Engineer: Which surface of the target does this nanobody cover?

Analyst: The target is a TrmB N-terminal domain-containing transcription regulator from the DPANN group. The binder covers a patch of helices, strands and loops where charged side chains mix with hydrophobic ones. All structures and outcomes here are a model's predictions, not laboratory measurements.

Engineer: The target sequence is: MDVQALRNLGLTEGEIKVYIALIRLGETTTGPLVDESGVSVSKVYVILDRLADKGLVSHIVRQKTKHFKAADPQRLIVYNKEKQEALKEQEKELQKLIPMLSLQEHTAMTEETAQVYDGLRGIQTARERTLKIMDKGDEMWIIGIAKTPYEGPMTPYFQDYHKRRYEKGIFCRYLYNNYANKHAVLSATYPLSEVRFMPPGLITHSWMEIYADTVTIGINKGKSFSVVIQNQEVANSFKIYSKLLWDMAAGFSARRKLKK

The starting nanobody is: QVQLVESGGGLVQAGGSLRLSCAASGSDIQFYTMGWYRQAPGKQRELVATILPSDFTDYADSVKGRFTISRDNAKNTVYLQMNSLKPEDTAVYYCRHKLTTSPGSEIYWGQGTQVTVSS

The predicted pose of the binder on its target:
């Protein structure tokens, strides 16, 4: 029996052993339960209490002795739903906290900074900053876009991100590596979006995002990470570079690739 | 700080043309979104045209095809060429500079220039 789903619910190995033993035995006392589960007498009562708190075990008193049984296995679904509701409540509390944290961040982040964000989640954090800072009528550049991380496990995130971006009225100019065709085709269908390809032979190991007073440089060689540079002069310089590359790429639009 | 000075307004007959100018100082306009807005008497200020650092332009439907926004980065000046003017175009026209930074946006306006279109 594969019990990985019970581990994913957050049950300990002892809780799983006791729960499965109760399913097998039916209504029983602790003696047979200790024997079947392999969990010690000293631990079995604590484990039963924890399972009962989760609604997975119940008891009755029969002839002055407690008898235990597993609740209907459908209670596993109910317990999972209870965890979902607890997570929703935690989110509500975080939403109350975020404005206070943002105020403190704002006070501390009045200076120019460079920060490194690790992994795919770090890429998300850096990208979400664009929506925090920009609004309707702003524009951004994404340059040197490769297959990864944009055509992989992050694809649903990037599709959702760009929907939120164009619904907020932010224009995006994408400059893809010449081999990154599938993602470029999708991006070309988005509102407030324009797509071009790097000329053949211009291949980069990093990508750049330029917006407002910020440049983000992403690197996908070995571990993924990104560097976020907040500096107006750096951003202005990279906007010049971006426009130069964009103008050089005028003959390499996504429409030309689609017609082939 | 950023200062914007509009010029080129005046009285013109319907069907005529005017060119508005917006000279900027204290900021290099090539890096920021610039725009023209207008406000007719008794009405709210409304968007007329915008130009992005990438030279992408956008227009209100009421002026599309008749008005053209442009800029000269060497002169640090934004223009609005207004053709086929109608009495409904009568308004004070304002230049707008938008500076987007990492706590938020700062918006600068000029003092405005009057455009009057007679029938």
């Amino acid at each position: 029996m594969d019990v990985q789903a019970l581990r994913n619910l957050g049950l300990t190995e002892g809780e799983i052993k006791v729960y499965i033993a109760l399913i097998r035995l039916g209504e029983t006392t602790t003696g047979p339960l200790v024997d079947e589960s392999g969990v010690s007498v000293s631990k079995v009562y604590v484990i039963l209490d924890r399972l009962a708190d989760k609604g997975l075990v119940s008891h009755i008193v029969r002839q002055k002795t407690k008898h235990f049984k597993a609740a209907d296995p459908q209670r596993l679904i109910v317990y999972n739903k209870e965890k979902q509701e607890a997570l929703k409540e935690q989110e509500k509390e975080l939403q109350k906290l975020i404005p206070m944290l943002s105020l403190q961040e704002h006070t501390a982040m009045t200076e120019e900074t460079a920060q490194v964000y690790d992994g795919l989640r770090g890429i998300q954090t850096a990208r979400e900053r664009t929506l925090k800072i920009m609004d309707k009528g702003d524009e951004m550049w994404i340059i040197g876009i490769a297959k990864t991380p944009y055509e992989g496990p992050m694809t649903p995130y990037f599709q959702d991100y760009h929907k939120r971006r164009y619904e907020k009225g932010i224009f995006c100019r994408y400059l893809y590596n010449n081999y990154a065709n599938k993602h470029a085709v999708l991006s070309a269908t988005y509102p407030l979006s324009e797509v071009r390809f790097m000329p053949p032979g211009l291949i980069t190991h990093s990508w750049m995002e330029i917006y407002a007073d910020t440049v983000t440089i992403g690197i996908n060689k070995g571990k993924s990470f990104s560097v976020v540079i907040q500096n107006q002069e750096v951003a202005n310089s990279f906007k010049i570079y971006s426009k130069l590359l964009w103008d050089m790429a005028a003959g390499f639009s996504a429409r030309r690739k689609l017609k082939k | 700080q950023v200062q914007l000075v509009e010029s080129g307004g005046g009285l013109v007959q319907a069907g005529g043309s005017l060119r508005l100018s917006c000279a900027a100082s204290g900021s290099d306009i090539q890096f920021y979104t610039m725009g023209w807005y207008r406000q007719a008497p008794g009405k709210q200020r409304e968007l007329v045209a915008t130009i992005l650092p990438s030279d992408f332009t956008d227009y209100a439907d009421s002026v599309k095809g008749r008005f053209t926004i442009s800029r000269d980065n060497a002169k640090n000046t934004v223009y609005l060429q207004m053709n086929s003017l109608k009495p409904e175009d009568t308004a004070v026209y304002y230049c707008r500079h938008k500076l987007t930074t990492s706590p938020g946006s700062e918006i600068y306006w000029g003092q405005g220039t009057q455009v009057t279109v007679s029938s």

Numbering runs sequentially along each chain, with no antibody scheme. Each round mutates the template, the best design so far.

The first mutation is S54N, in CDR2. The binder's Ser54 hydrogen-bonds to the target's Glu139 and Arg173 and rests against Trp141. Is the predicted grip weaker or stronger?

Analyst: Much weaker in the prediction, and the model cannot place the binder reliably. Asparagine can hydrogen-bond too, but its larger amide probably does not fit where the serine hydroxyl sits.

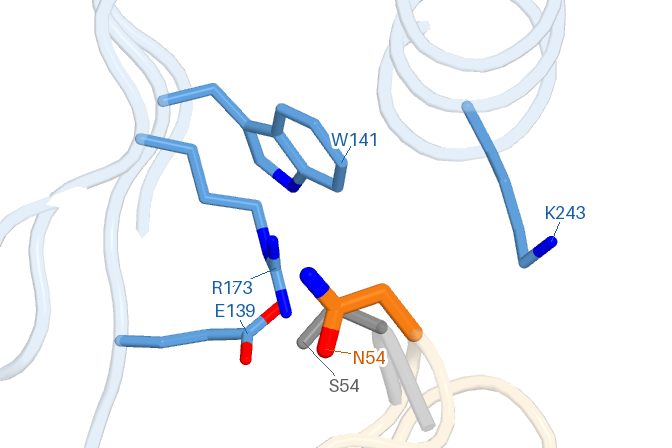
S54N laid onto the template's pose near the target's Glu139, Trp141 and Arg173, with the old side chain gray, the new one orange and target residues blue. In every panel, a dashed line is a polar contact in that particular model; some don't hold up in repeat predictions, and the text doesn't count them.

Engineer: S54Y replaces that same serine beside Glu139, Trp141 and Arg173. Is the target predicted to be held more firmly than by the template?

Analyst: No, far less firmly, with no dependable pose. Tyrosine keeps a hydroxyl but carries it beyond a ring, presumably too far out for the serine's partners.

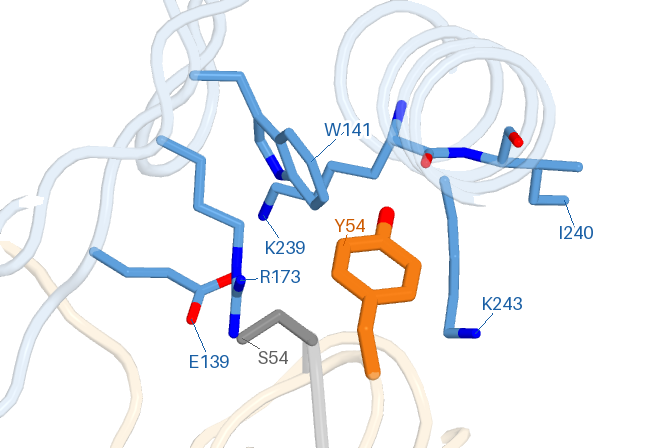
S54Y laid onto the template's pose, with the target's Glu139, Trp141, Arg173 and Lys243.

Engineer: In CDR3, Thr100 nestles against the target's Ile133, Asp138 and Ala212 and hydrogen-bonds to Asp138. Does T100Y hurt predicted binding?

Analyst: Yes, severely, and the modelled arrangement becomes uncertain. Threonine offers a methyl for hydrophobic neighbours and a hydroxyl for the aspartate in very little space. A ring likely overfills the site.

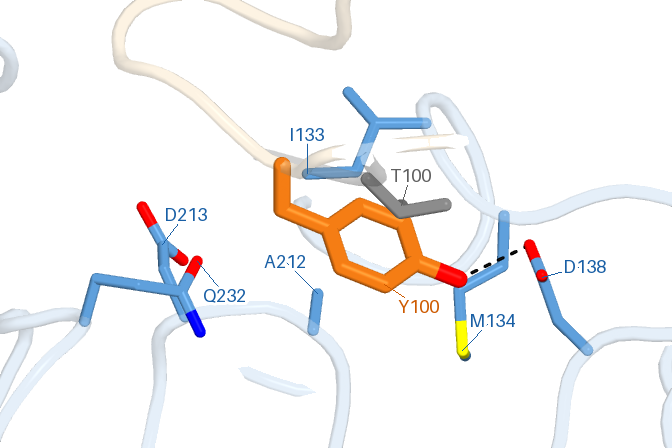
T100Y with the target's Ile133, Met134, Asp138 and Ala212.

Engineer: Thr33, in CDR1, hydrogen-bonds to the backbone of the target's Gly137. What consequence does T33H have in the model?

Analyst: Predicted binding becomes weaker, and no clear pose emerges. Histidine may be too bulky so close to the target's backbone.

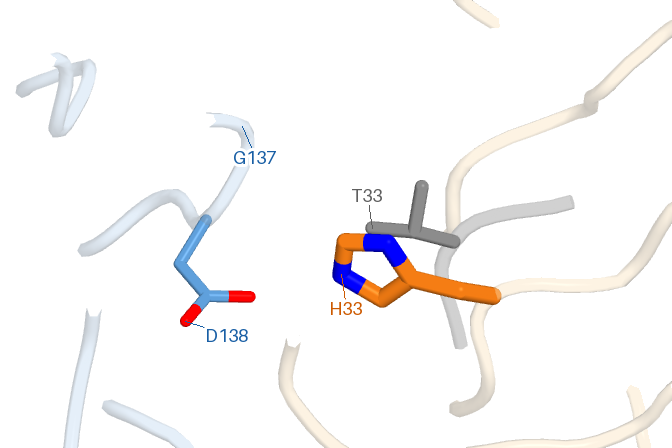
T33H with the target's Gly137 and Asp138.

Engineer: S54H returns to the serine that links the target's Glu139 and Arg173. Does it favour or disfavour computed binding?

Analyst: It strongly disfavours it, and the binder's placement is unresolved. Imidazole can donate and accept hydrogen bonds, so the trouble is probably size and geometry.

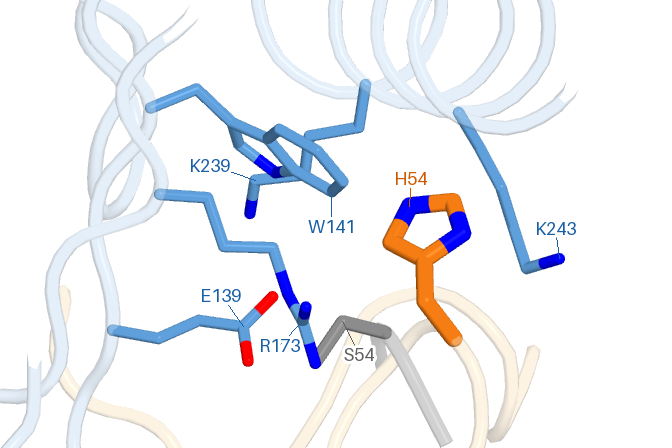
S54H laid onto the template's pose, with the target's Glu139, Trp141 and Arg173.

Engineer: Phe31, in CDR1, lies against Asn236, Lys239 and Ile240 on a target helix. Does F31T weaken or strengthen the modelled grip?

Analyst: It weakens it greatly, leaving no trustworthy pose. The ring can cover the isoleucine and the hydrocarbon stem of the lysine, a surface that threonine is probably too small to span.

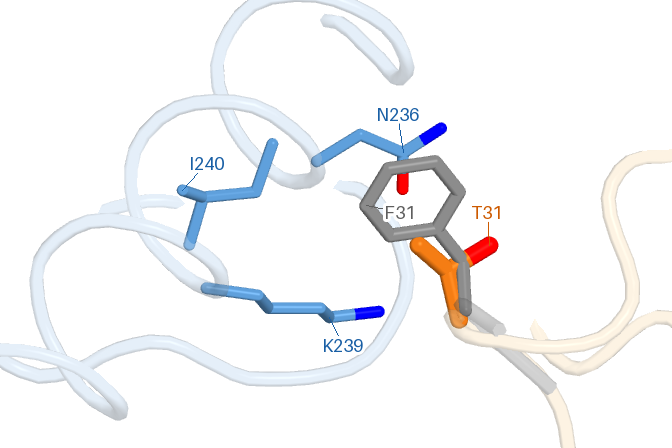
F31T laid onto the template's pose, with the target's Asn236, Lys239 and Ile240.

Engineer: Leu99, in CDR3, only grazes the target's Gln232. Does L99W leave the target more firmly bound in the prediction?

Analyst: Yes, more firmly. Trp99 hydrogen-bonds to Gln232. Its indole has an NH donor that leucine lacks, which plausibly turns a marginal contact into a useful one. L99W enters the template.

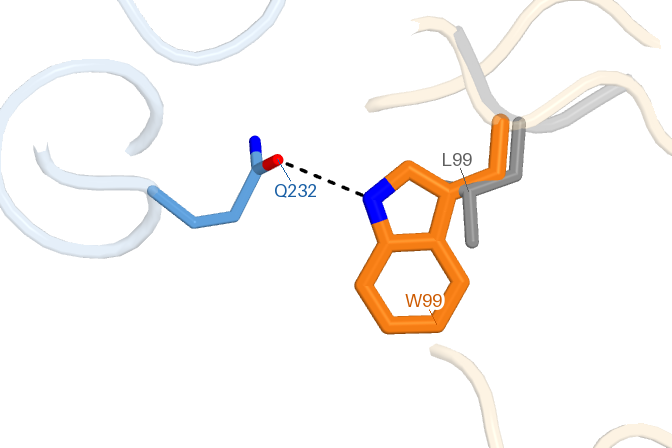
L99W with the target's Gln232.

Engineer: Next, P53D and S102Y come together. Pro53, in CDR2, touches the target's Glu139. Ser102, in CDR3, hydrogen-bonds to the target's Arg129, Asp213 and Gln230. Does the pair hurt predicted binding?

Analyst: Yes, it does. Asp53 forms a salt bridge with the target's Lys239 but sits near the like charge of Glu139. Tyr102 abandons the serine's partners, hydrogen-bonding to the target's Glu105 and touching His106, Met109, Lys132 and Ile133.

Elsewhere, the backbone of the binder's Phe31 gains a hydrogen bond to Lys239 and its Thr101 gains one to Asp213, while Thr33 loses its bond to Gly137. Repulsion and the lost serine network could both contribute, but their effects cannot be separated.

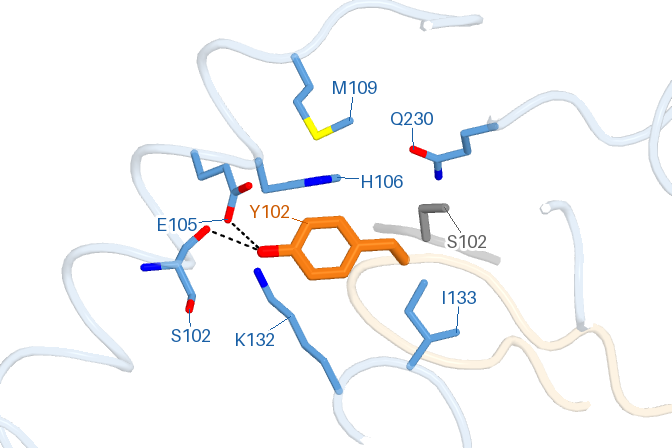
S102Y with the target's Glu105, His106, Met109, Lys132, Ile133 and Gln230.

Engineer: Asp58, in CDR2, has no lasting contact with the target. What does D58Y do to computed binding?

Analyst: It stays essentially unchanged. Tyr58 reaches the target's Phe171, a chemically suitable partner, but the contact brings no clear benefit here. The template keeps Asp58.

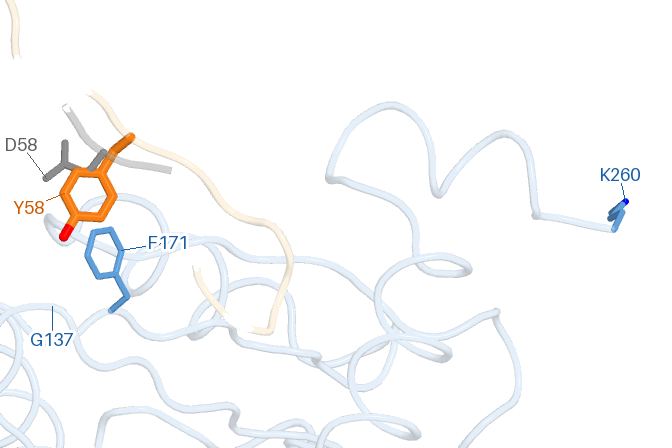
D58Y with the target's Gly137 and Phe171.

Engineer: Now S54W with F56L, both in CDR2. Ser54 bonds to the target's Glu139 and Arg173, while Phe56 leans on Phe171 and Arg173. Does the pair favour or disfavour predicted binding?

Analyst: It heavily disfavours it, and the model settles on no reliable pose. Tryptophan probably crowds the serine's site, in line with the earlier substitutions there. Leucine gives up an aromatic face, but its own effect is unknown.

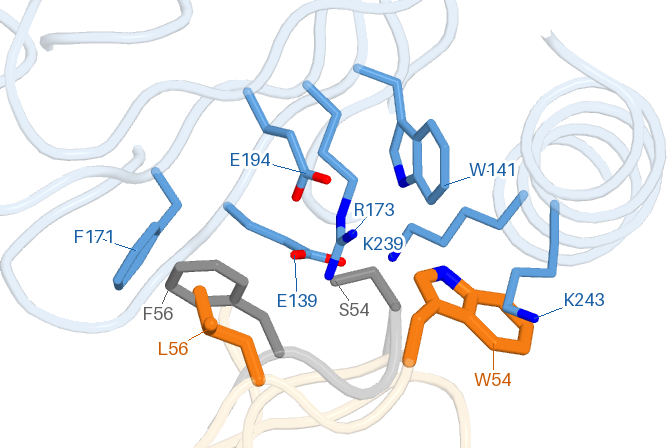
S54W and F56L with the target's Glu139, Trp141, Phe171 and Arg173.

Engineer: S54K puts a positive charge where the serine meets the target's Glu139 and Arg173. Is the predicted grip weaker or stronger?

Analyst: Far weaker as modelled, again without a dependable pose. Lysine might pair with Glu139, but Arg173 is close by too. Every replacement tried here is larger than serine, so lack of room is the simplest shared explanation.

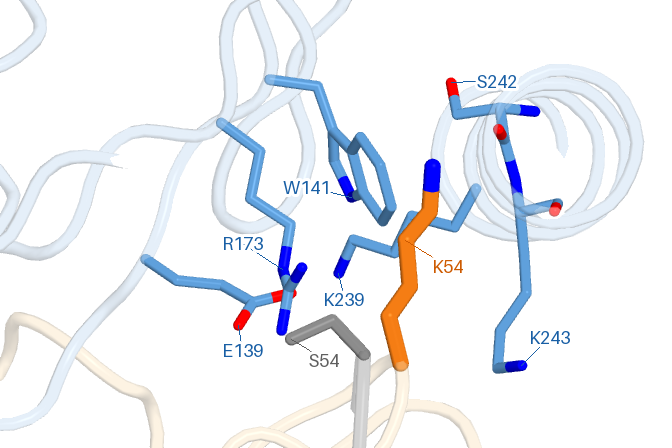
S54K laid onto the template's pose, with the target's Glu139, Trp141, Arg173 and Lys239.

Engineer: S102R replaces the CDR3 serine bonded to the target's Arg129, Asp213 and Gln230. Is the target expected to be held more firmly?

Analyst: No, much less firmly, and the binder's position is uncertain. Arginine could complement Asp213, but it would also approach Arg129. Like tyrosine, it is probably too large to reproduce the serine's short-range bonds.

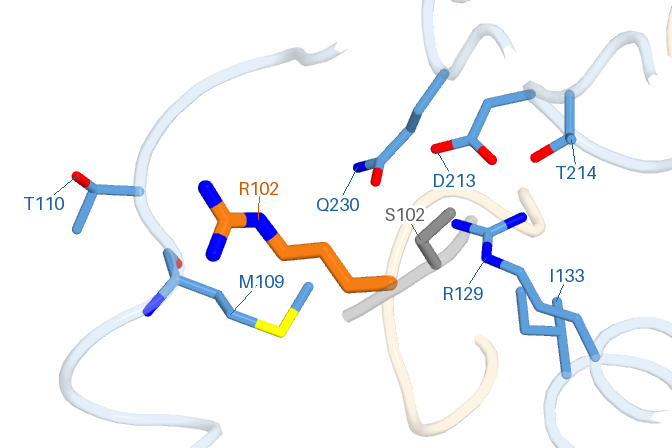
S102R laid onto the template's pose, with the target's Arg129, Asp213 and Gln230.

Engineer: P53L changes the CDR2 proline that rests on the target's Glu139. Does it hurt modelled binding?

Analyst: No, it is predicted to help. Leu53 hydrogen-bonds to Glu139 through its backbone and touches the target's Trp141 and Lys239. Proline has no backbone NH, so replacing it probably frees a donor. Aspartate has that NH too, but leucine adds hydrophobic surface without putting a negative charge beside Glu139. P53L joins L99W in the template.

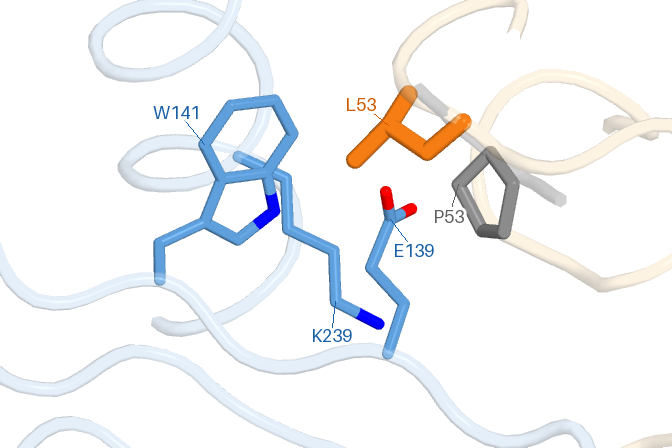
P53L with the target's Glu139, Trp141 and Lys239.

Engineer: D58Y comes up again on this template, where Asp58 still makes no steady contact. What is the predicted consequence?

Analyst: Computed binding becomes stronger, and D58Y is kept. Tyr58 again meets the target's Phe171. The binder's Asp55 settles against Lys243, while Leu53 loses touch with Trp141. The templates differ only by P53L, so the tyrosine's value may depend on how CDR2 sits, though the contacts do not fully explain the difference.

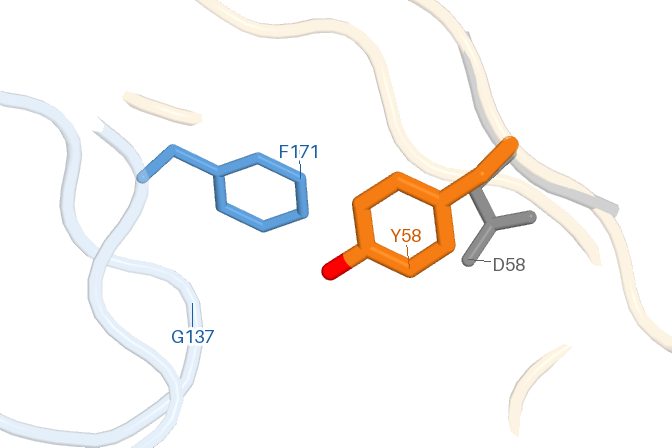
D58Y with the target's Gly137 and Phe171.

Engineer: Next are T33V in CDR1 and P103R in CDR3. In this template, Thr33 only brushes the target's Gly137, and Pro103 only brushes Thr110. Does the pair favour or disfavour predicted binding?

Analyst: It favours it, and both mutations are carried forward. Val33 and Arg103 make the same faint contacts, and the binder's Ser102 loses its hydrogen bond to Gln230. The contacts do not account for the gain, and neither mutation can be credited alone. Valine, unlike histidine, does preserve threonine's size.

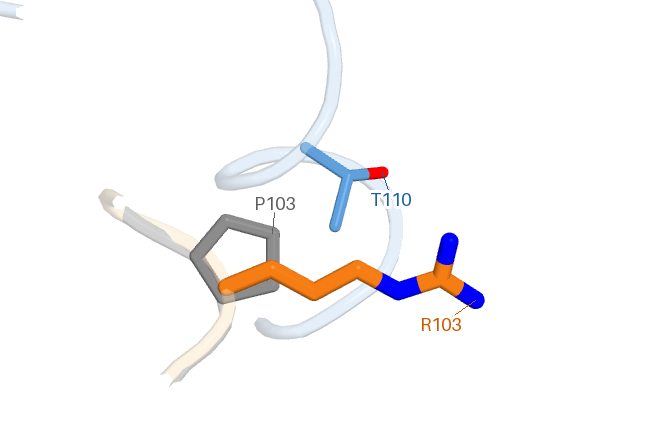
P103R with the target's Thr110.

Engineer: Asp55, in CDR2, lies against the target's Lys243 and forms a salt bridge with it. Does D55E weaken or strengthen the computed grip?

Analyst: It weakens it sharply. Glu55 still touches Lys243, but the salt bridge is gone. The binder's Phe31 also loses a backbone hydrogen bond to Lys239 that this template has. The charge is the same, so the extra methylene probably misplaces the carboxylate. The template keeps Asp55.

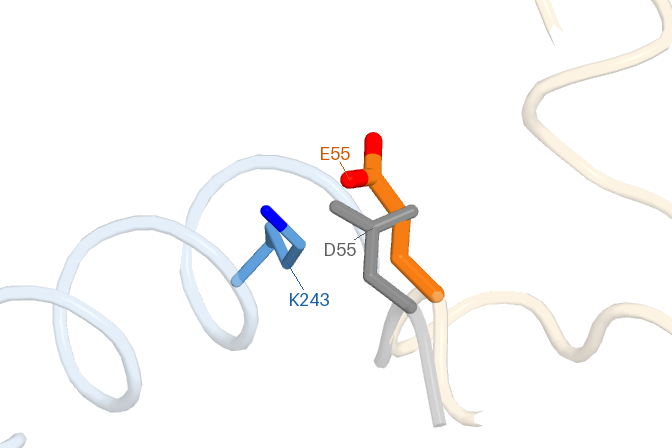
D55E with the target's Lys243.

Engineer: Which design is best overall?

Analyst: The one carrying T33V, P53L, D58Y, W99 from L99W, and P103R. It is predicted to bind far better than the start, and its interface is modelled with confidence.

Its sequence is: QVQLVESGGGLVQAGGSLRLSCAASGSDIQFYVMGWYRQAPGKQRELVATILLSDFTYYADSVKGRFTISRDNAKNTVYLQMNSLKPEDTAVYYCRHKWTTSRGSEIYWGQGTQVTVSS

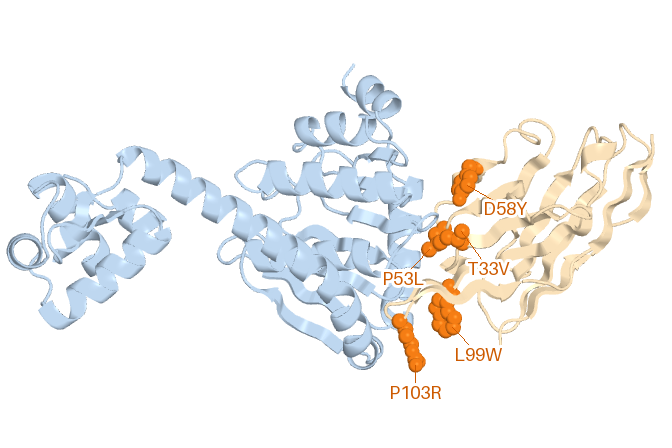
The whole final complex, with the target pale blue, the binder pale orange and side chains that differ from the start as orange spheres.

Engineer: So what does this target want from a binder?

Analyst: The predictions favour small hydroxyl-bearing residues in its polar sites: Ser54 at the target's Glu139 and Arg173, Thr100 at Asp138, and Ser102 at Arg129 and Asp213. They favour a large hydrophobic face, Phe31, on the helix bearing Ile240, and the short acid Asp55 opposite Lys243. The binder's Lys98 forms salt bridges with Asp135 and Asp138, and Leu52 and Phe56 cover Phe171, though none of these three is tested alone.

Predicted gains come where the starting contact is sparse or absent: Trp99 bonding to Gln232, Leu53 offering its backbone to Glu139 and, with that leucine present, Tyr58 against Phe171. Val33 and Arg103 are supported only as a pair.

The predictions argue against enlarging the binder's residues 33, 54, 100 or 102, shrinking Phe31 or lengthening Asp55. More tentatively, they also argue against an acid at position 53, beside the target's Glu139.